# A nanobody against a Roadblock/LC7 domain

A surface that mixes charged groups, nonpolar side chains and exposed backbone makes competing demands on a binder. Nonpolar atoms favor burial, whereas polar atoms stripped of water need new partners. The site studied here, on a Roadblock/LC7 domain-containing protein from Hymenobacter, posed this problem across a helix, a strand, a loop and the start of another helix.

Target sequence: MKPKNYRRKATRQSGLSKTNNLIAPPEDQAEQLVHQILAVLPSLRLVAVVDVADGRCQAGWSGLDDVTPQTAAQHSAALVRYQQLAVHQLEEEAVEEMSFLLSTQLHLVRMLPGGQQFLYLVGEKESISLGLVREQLRGQLQPLMLSN

Starting nanobody sequence: QVQLVESGGGSVQAGGSLRLSCAASGSTLRNYAIGWFRQAPGKEREGVAALRVDDGSTYYANSVKGRFTVSLDNAKNTVYLQMNSLKPEDTALYYCAATQFWFSNPLDPEIMEYWGQGTQVTVSA

In silico complex, binder last:
């Protein structure tokens, strides 16, 4: 068996850190976020970093046999866009989080800084709760907010 | 959960061809990317070719483009690497690996979750 120290280096600096890249994580940052989320919430069944505008999966992982991260990304982005349209007339409101309780699963949308991407999570209701997910996400998303 | 067994390695002269097989078992492969990696003595493991099972997308390292072809036989749950126009620099231990991660390039060994034991390919001048 091969012991692996296979992780993407998050310490490499991009020369583009002072650009508008801070509004939307680059692909390396999205991949790091997926790894970090799975490390602190290992019972999750699916994780995706999704572009709101086109539903593209920037990075993801799926332990669900019949759902890929790209398919989940397309469907969840459509829901986010529809909800953004529904609240548009409120003018001082923005979607920050959406959650769905299914018969066995919890789904969560969490908007990332800049509002152009979101994190999409799926887990079994018996294994996770909204409170646990929110607490773990607060710790993981704080560095993205402070990387300026 | 996924078990991967490589076969088809061997010795061949430069310019020759080999076909490697990776038989997968233990799970459906629909959510997987399956790839071939190689490690020559004294070198780091590098991605060679990979395929996403659900849509058939393929990926190749620049050093093998046009010479190697990755393909899938769904009925046998087997991924093949057809290696043509082999060069001595292709000599390495070749591994099959699989991942449920959906990143932009599945040739990164760091995202692989399951590995085979490897099969040796030796190309003589």
């Amino acid at each position: 068996m091969k012991p692996k120290n296979y992780r993407r280096k998050a310490t490499r600096q991009s020369g583009l850190s002072k650009t508008n890249n801070l509004i939307a994580p680059p692909e390396d940052q999205a991949e790091q976020l997926v790894h970090q989320i799975l490390a602190v919430l290992p019972s999750l069944r699916l994780v995706a970093v999704v572009d709101v505008a086109d539903g593209r999966c920037q990075a993801g992982w799926s332990g669900l046999d019949d759902v890929t991260p790209q398919t989940a990304a397309q469907h969840s982005a459509a829901l986010v866009r529809y909800q953004q349209l529904a609240v548009h007339q409120l003018e001082e409101e923005a979607v920050e989080e959406m959650s769905f309780l299914l018969s066995t699963q919890l789904h969560l949308v969490r908007m990332l800084p800049g509002g152009q991407q979101f994190l999409y999570l799926v887990g079994e209701k018996e294994s996770i709760s909204l409170g646990l997910v929110r607490e773990q996400l607060r710790g993981q998303l704080q560095p993205l907010m402070l990387s300026n | 959960q996924v078990q991967l067994v490589e076969s088809g390695g061997g010795s061949v002269q430069a310019g020759g061809s080999l076909r490697l097989s990776c038989a997968a078992s233990g799970s459906t492969l629909r959510n997987y990317a399956i790839g071939w990696f190689r490690q020559a003595p004294g070198k780091e493991r590098e991605g060679v070719a990979a395929l996403r099972v659900d849509d058939g997308s393929t990926y190749y390292a620049n050093s093998v483009k046009g010479r190697f072809t990755v393909s899938l036989d769904n009925a046998k749950n087997t991924v093949y690497l057809q290696m043509n126009s082999l060069k001595p620099e292709d000599t390495a231990l070749y591994y099959c690996a699989a991942t449920q991660f959906w990143f932009s390039n599945p040739l990164d060994p760091e995202i692989m979750e399951y590995w085979g034991q490897g099969t040796q390919v030796t190309v003589s001048a």

Residues are numbered sequentially along each chain, without an antibody numbering scheme. All structures and effects on binding were computed, and none was measured.

In the starting model, the nanobody's third binding loop, CDR3, supplied most of the interface. Its Phe101 lay against target Val34, His35, Leu38 and Trp61, with Trp102 and Phe103 filling the adjoining surface. Arg30 and Asn31 of CDR1 hydrogen-bonded to the backbone of the target loop. Each variant was compared with its parent, the best design up to that point. Mutations always refer to the nanobody.

## 1. Glu110Tyr/Glu113Phe

This variant was predicted to bind far worse than the starting design and was discarded. In CDR3, Glu110 had only grazed target Asn5 and Arg7, while Glu113 had hydrogen-bonded to target Trp61. Phenylalanine cannot replace that bond, which may have mattered. The variant could not be placed reliably on the target, however, and the two mutations could not be judged separately.

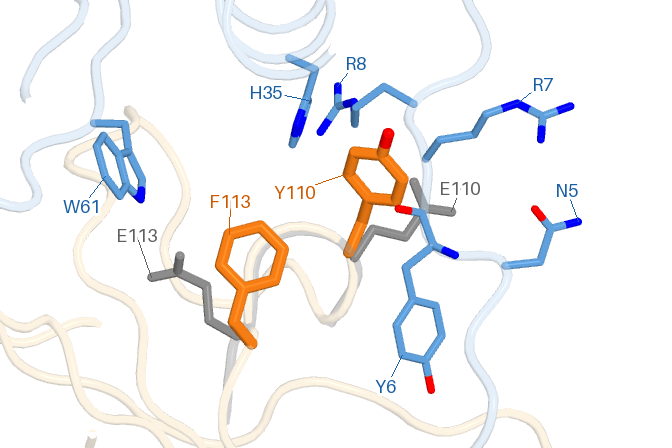
Glu110Tyr/Glu113Phe is overlaid on the parent's pose near target Asn5, Arg7 and Trp61, with old side chains gray, new ones orange and target residues blue. Dashes in these pictures mark polar contacts in a single prediction; only those that persist from model to model count as bonds in the text.

## 2. Asn31Val

Predicted binding was far worse with Asn31Val, so the parent stayed. Asn31 had hydrogen-bonded to the backbone of target Leu64. Valine is similar in size but branched and nonpolar, and with it no dependable complex emerged. The target loop appeared to need a polar partner here.

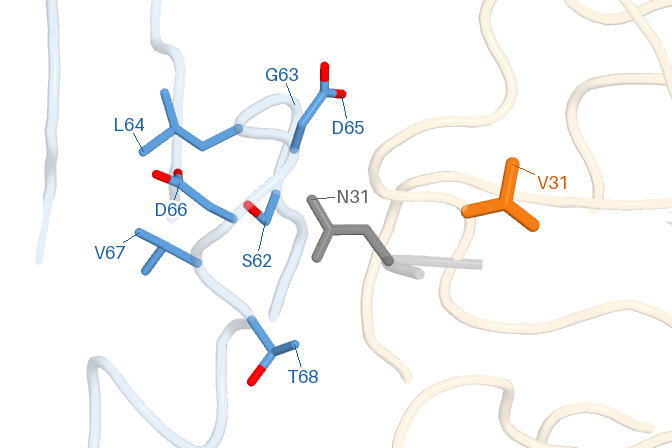
Asn31Val is superimposed on the parent's pose beside target residues Ser62 through Thr68.

## 3. Asn31Ser/Glu110Thr

The pair Asn31Ser/Glu110Thr was also predicted to bind far worse and was dropped. Its position on the target was uncertain. Serine can form hydrogen bonds, but may have been too short to reach target Leu64 as asparagine had. A contribution from changing the peripheral Glu110 could not be excluded.

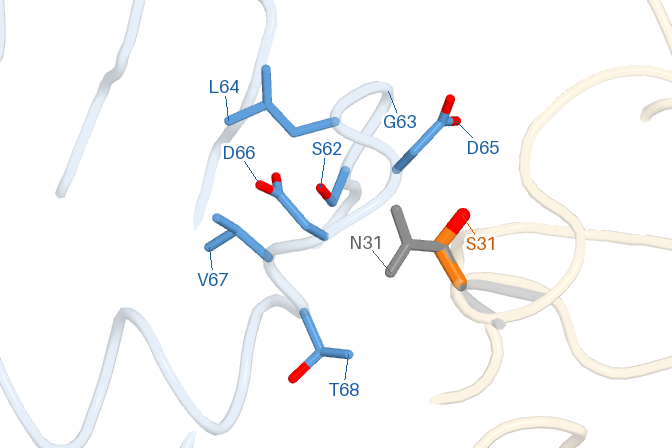
Asn31Ser is shown in the parent's pose, next to target Ser62, Leu64 and Thr68.

## 4. Asp108Arg

With Asp108Arg, the nanobody was predicted to bind far better, and this variant became the parent. Asp108 of CDR3 had made no lasting contact with the target. Arg108 formed a salt bridge with Glu31 on the target helix, and the nanobody adjusted its position. Because that helix also carries Glu27 and Asp28, replacing a short acid with a long basic side chain plausibly relieved repulsion as well as adding attraction.

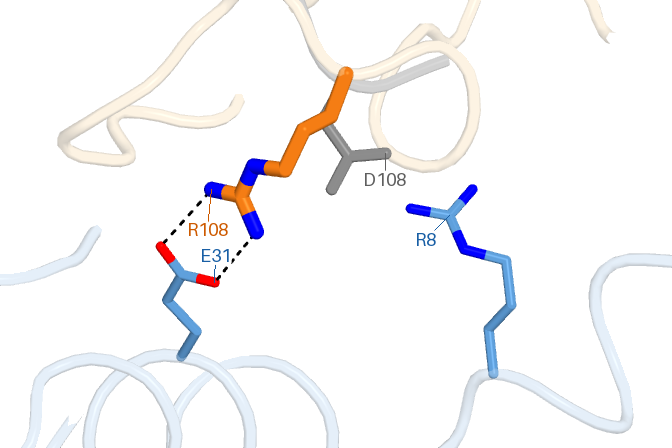
Asp108Arg appears with target Arg8 and Glu31.

## 5. Phe103Asp

Phe103Asp was predicted to bind far worse and was rejected. The ring of Phe103 in CDR3 had covered target Glu31, Val34, His35 and Ala59. Aspartate offered little nonpolar surface and would have brought negative charge close to target Glu31. Either effect could account for the absence of a well-defined complex.

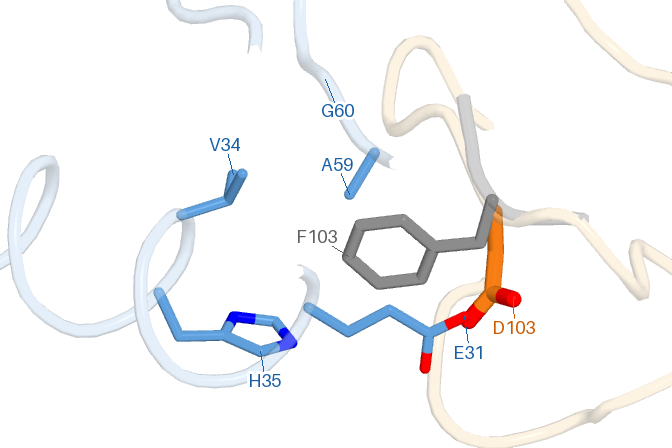
Phe103Asp is laid onto the parent's pose among target Glu31, Val34, His35 and Ala59.

## 6. Asn31Arg/Phe103Met

Far worse binding was predicted for Asn31Arg/Phe103Met, and neither mutation was kept. In this parent, Asn31 bonded to the backbone of both target Ser62 and Leu64, and Phe103 lay against the helix. The variant had no reliable placement. Arginine may have been too long for the loop, and methionine too flexible to stand in for a flat ring, but their effects were not separated.

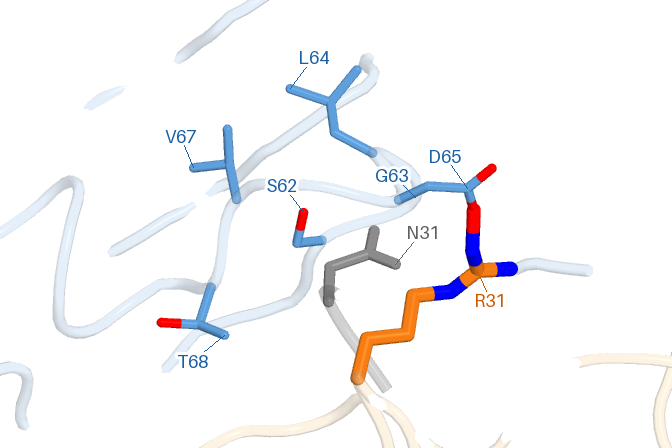
Asn31Arg is seen with target Ser62, Leu64 and neighboring loop residues.

## 7. Thr28Lys/Asn31Leu

These CDR1 mutations were together predicted to bind far worse, leaving the parent in place. Thr28 had brushed target Asp65, but Lys28 found no stable partner, and Leu31 lost the backbone hydrogen bonds of Asn31.

The nanobody moved. Its Arg30 gained a bond to the backbone of target Val67, and its Tyr32 met target Thr68 and Pro69. Meanwhile, Gln100 lost a bond to target Ser62, and Phe103 left target Val34 and His35. The new contacts were apparently a poor exchange for the old.

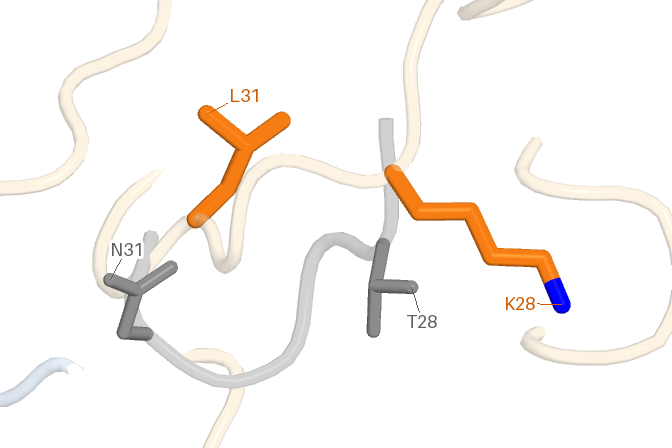
Asn31Leu/Thr28Lys is shown with the parent overlaid on the new pose and no target residue near enough to draw.

## 8. Gln100Arg/Trp102Phe

The CDR3 variant Gln100Arg/Trp102Phe was predicted to bind better and was adopted as the parent. Gln100 had rested on target Trp61 and bonded to the backbone of Ser62; Arg100 lay against both residues without that bond. Phe102 preserved the contacts of tryptophan with target Cys57, Gly60, Pro69 and Gln70, including a backbone-to-backbone hydrogen bond with Gly60. Nanobody Asn31 also gained contact with target Thr68.

The smaller ring was thus sufficient, and arginine may have suited the aromatic Trp61 and the acidic surroundings. Neither mutation could be credited alone.

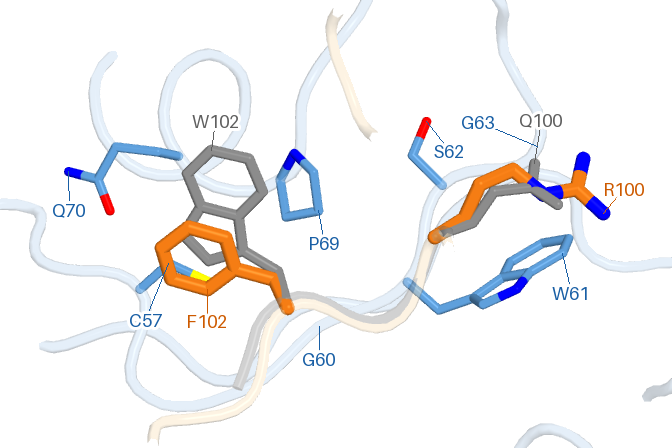
Trp102Phe and Gln100Arg are shown with target Cys57, Gly60, Trp61, Ser62, Pro69 and Gln70.

## 9. Phe102Met

Methionine at position 102 was predicted to bind worse than phenylalanine and was not retained. The backbone bond to target Gly60 survived, as did contact with Pro69, but the packing against Cys57, Gly60 and Gln70 disappeared and the nanobody shifted. Glycine leaves a flat, open surface, which an aromatic ring probably covered better than a slender chain.

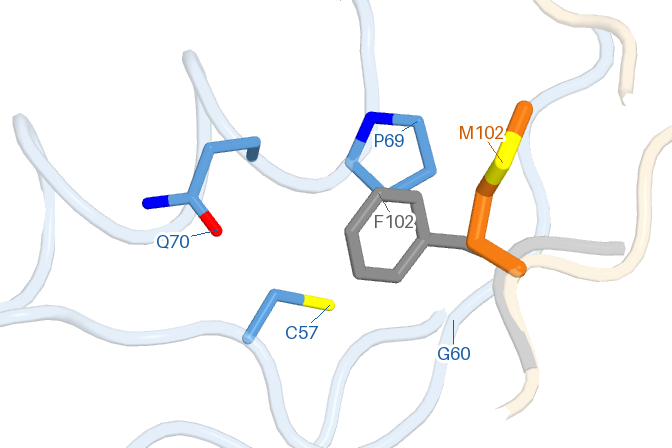
Phe102Met is shown amid target Cys57, Gly60, Pro69 and Gln70.

## 10. Phe103Ile/Asn105Gln

The prediction for Phe103Ile/Asn105Gln was far worse binding, and the variant was set aside. Ile103 touched target Glu31 but no longer reached Val34, His35 or Ala59. Neither amide at CDR3 position 105 engaged the target consistently. The contacts therefore pointed to position 103, where a nonpolar side chain seemed insufficient without the reach and shape of the ring.

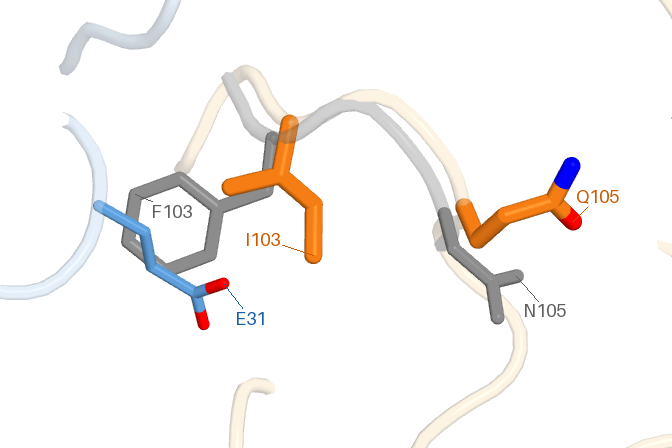
Phe103Ile/Asn105Gln is shown with target Glu31, the parent overlaid on the new pose.

## 11. Thr28Leu/Ile111Met

This combination was predicted to bind worse and did not replace the parent. Leu28 gave up the slight contact of threonine with target Asp65. In CDR3, Met111 reached target Glu31 and His35, which isoleucine had not. Nanobody Leu29 also met target Asp65, and Arg100 gained a backbone bond to target Ser62.

However, Phe103 lost target Val34 and His35, and Asn31 lost target Thr68. Methionine may have competed with Phe103 for the same part of the helix.

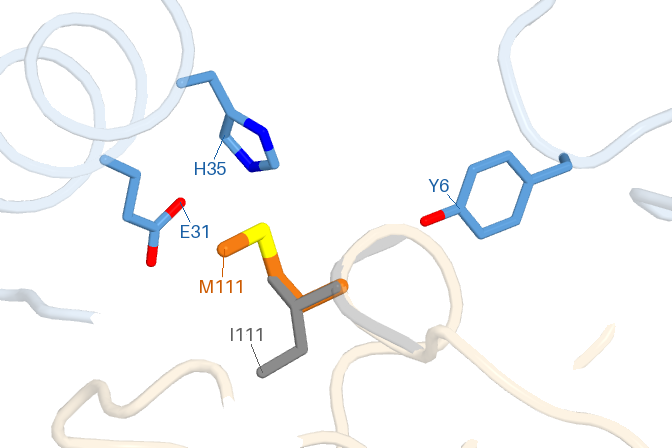
Ile111Met appears near target Tyr6, Glu31 and His35, with the parent superimposed on the new pose.

## 12. Ser27Arg/Glu113Asp

Ser27Arg/Glu113Asp was predicted to bind worse and was abandoned. In CDR1, Arg27 turned a marginal contact with target Asp65 into a salt bridge. Arg100 also paired with Asp65 and bonded to the backbone of target Ser62. Asp113, one methylene shorter than glutamate, lost the hydrogen bond to target Trp61. That loss may have outweighed the gains, since exposed salt bridges often contribute little, although neither mutation was tested alone.

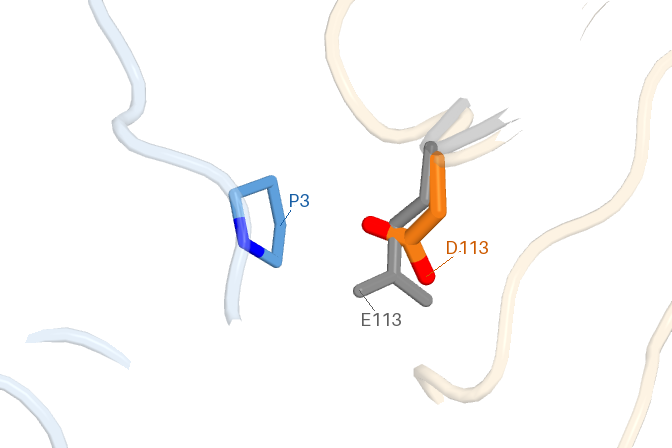
Glu113Asp is shown near target Pro3, with the parent laid onto the new pose.

## 13. Asn31Phe

Worse binding was predicted for Asn31Phe, which was discarded. Asn31 had bonded to target Ser62 and to the backbone of Ser62 and Leu64, while touching Thr68. Phe31 held none of these contacts, and the nanobody changed position. Together with the earlier substitutions, this suggested that the loop favored both the length and the hydrogen bonding of asparagine.

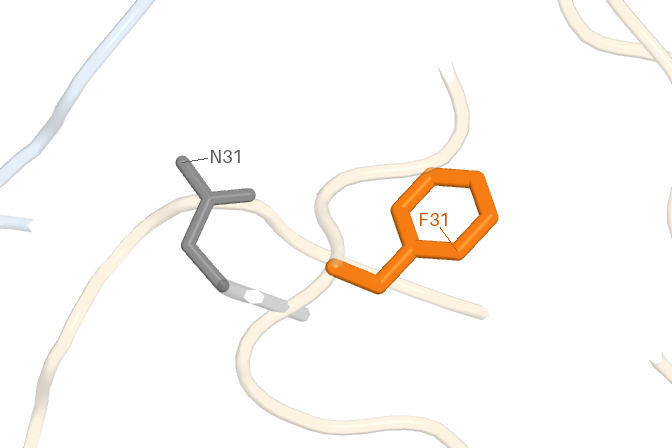
Asn31Phe is shown with the parent overlaid on the new pose, too far from any target residue for one to be drawn.

## 14. Phe103Lys/Ser104His

The variant Phe103Lys/Ser104His was predicted to bind far worse, and the parent was kept. In a displaced complex, Lys103 only skimmed target Glu31 and lost the rest of the ring's contacts. His104 lacked the bond that the backbone of Ser104 had made to Glu31. Positive charge near the acidic helix apparently could not compensate for lost packing and hydrogen bonding.

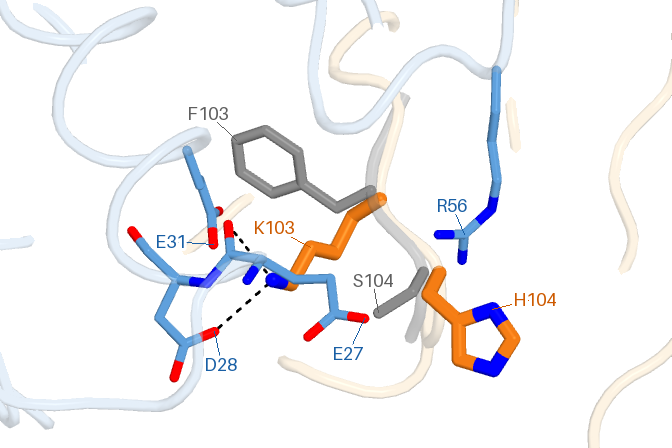
Phe103Lys/Ser104His is drawn with target Glu27, Asp28, Glu31 and Arg56, the parent overlaid on the new pose.

## 15. Phe102Pro/Ser104Asp

With Phe102Pro/Ser104Asp, predicted binding was again far worse, and both mutations were dropped. No trustworthy arrangement of the complex was obtained. Proline removed the ring that had covered target Gly60 and Pro69, and it constrains the backbone and lacks an amide hydrogen. Asp104 would have placed an acid near target Glu27 and Glu31. Either change could have been responsible.

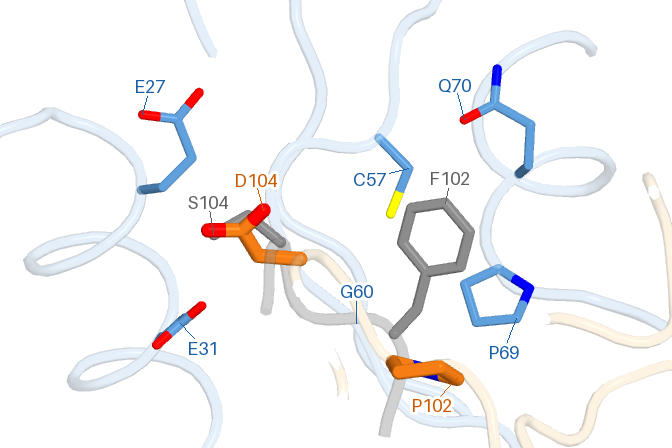
Phe102Pro/Ser104Asp is superimposed on the parent's pose near target Glu27, Glu31, Gly60 and Pro69.

## 16. Asp54Ser/Asn105Arg

Asp54Ser/Asn105Arg was predicted to bind better and became the parent. Asp54 in CDR2 had rested against target Thr68, which serine touched only lightly. Arg105 formed a salt bridge with target Asp28, where asparagine had had no regular partner. The bridge was a plausible source of the gain, but removing an acid from a binder facing an acidic site may also have helped.

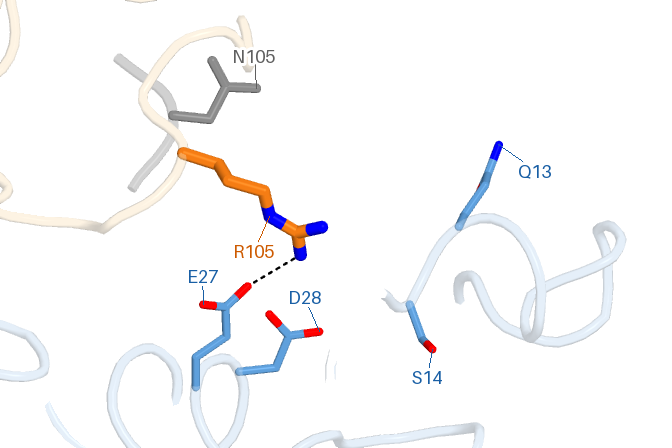
Asn105Arg is shown with target Gln13, Ser14, Glu27 and Asp28.

## 17. Phe102Ile/Arg108Tyr

This pair was predicted to bind far worse and was rejected. Ile102 kept the backbone bond to target Gly60 and much of the packing, but lost Cys57. Tyr108 hydrogen-bonded to target Glu27 in place of the salt bridge to Glu31.

As the nanobody moved, Ser104 gained bonds to target Glu31, and Phe103 traded target His35 for Pro26. Arg105 also parted from target Asp28. Losing both salt bridges to the helix probably contributed, though the share of each mutation remained unknown.

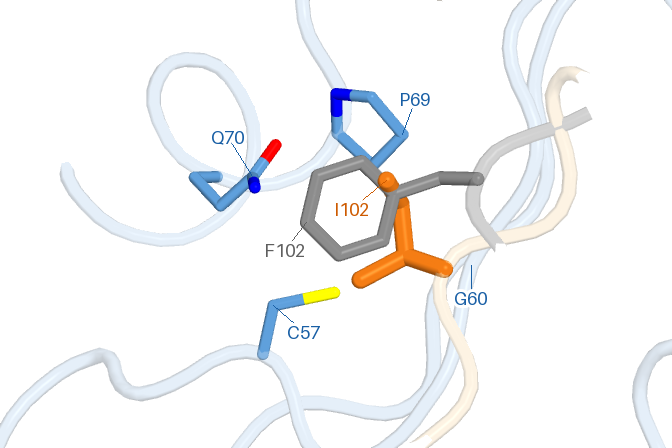
Phe102Ile is shown with target Cys57, Gly60, Pro69 and Gln70.

## The final design

The best design was variant 16, carrying Asp54Ser/Gln100Arg/Trp102Phe/Asn105Arg/Asp108Arg. It was predicted to bind far better than the starting nanobody, with a confidently modelled interface.

Final nanobody sequence: QVQLVESGGGSVQAGGSLRLSCAASGSTLRNYAIGWFRQAPGKEREGVAALRVSDGSTYYANSVKGRFTVSLDNAKNTVYLQMNSLKPEDTALYYCAATRFFFSRPLRPEIMEYWGQGTQVTVSA

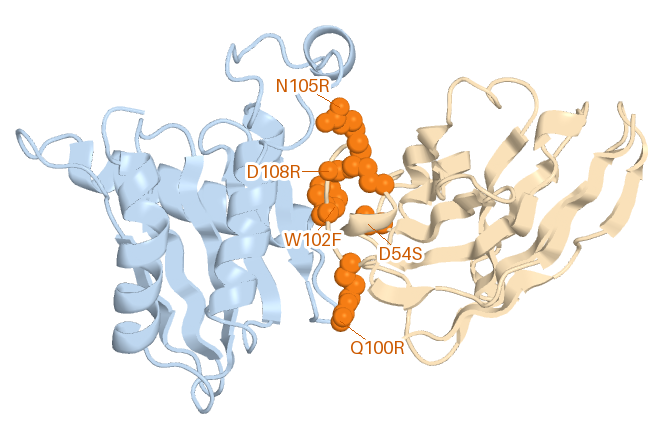
The whole final complex is shown with the target pale blue, the nanobody pale orange and side chains that differ from the start as orange spheres.

## What this target asks of a binder

The predictions favored an aromatic center in CDR3. Phe103 covered target Glu31, Val34, His35 and Ala59, and every variant that replaced it fared far worse. At position 102, phenylalanine or tryptophan spanned target Cys57, Gly60, Pro69 and Gln70 while the backbone bonded to Gly60. Phe101 lay between the helix and target Trp61, but was never mutated, so its role rested on contacts alone.

Around this center, the models favored long basic side chains facing the acidic helix: Arg108 for target Glu31 and, less certainly, Arg105 for target Asp28. They also favored keeping Asn31 as a compact polar partner for the target loop. Arg100 and Glu113 both met target Trp61, though neither was varied on its own.

The changes that the predictions discouraged were nonaromatic side chains at 102 or 103, replacement of Asn31, and acids facing the helix. Added peripheral contacts, even salt bridges, brought no predicted gain when established contacts were lost along with them.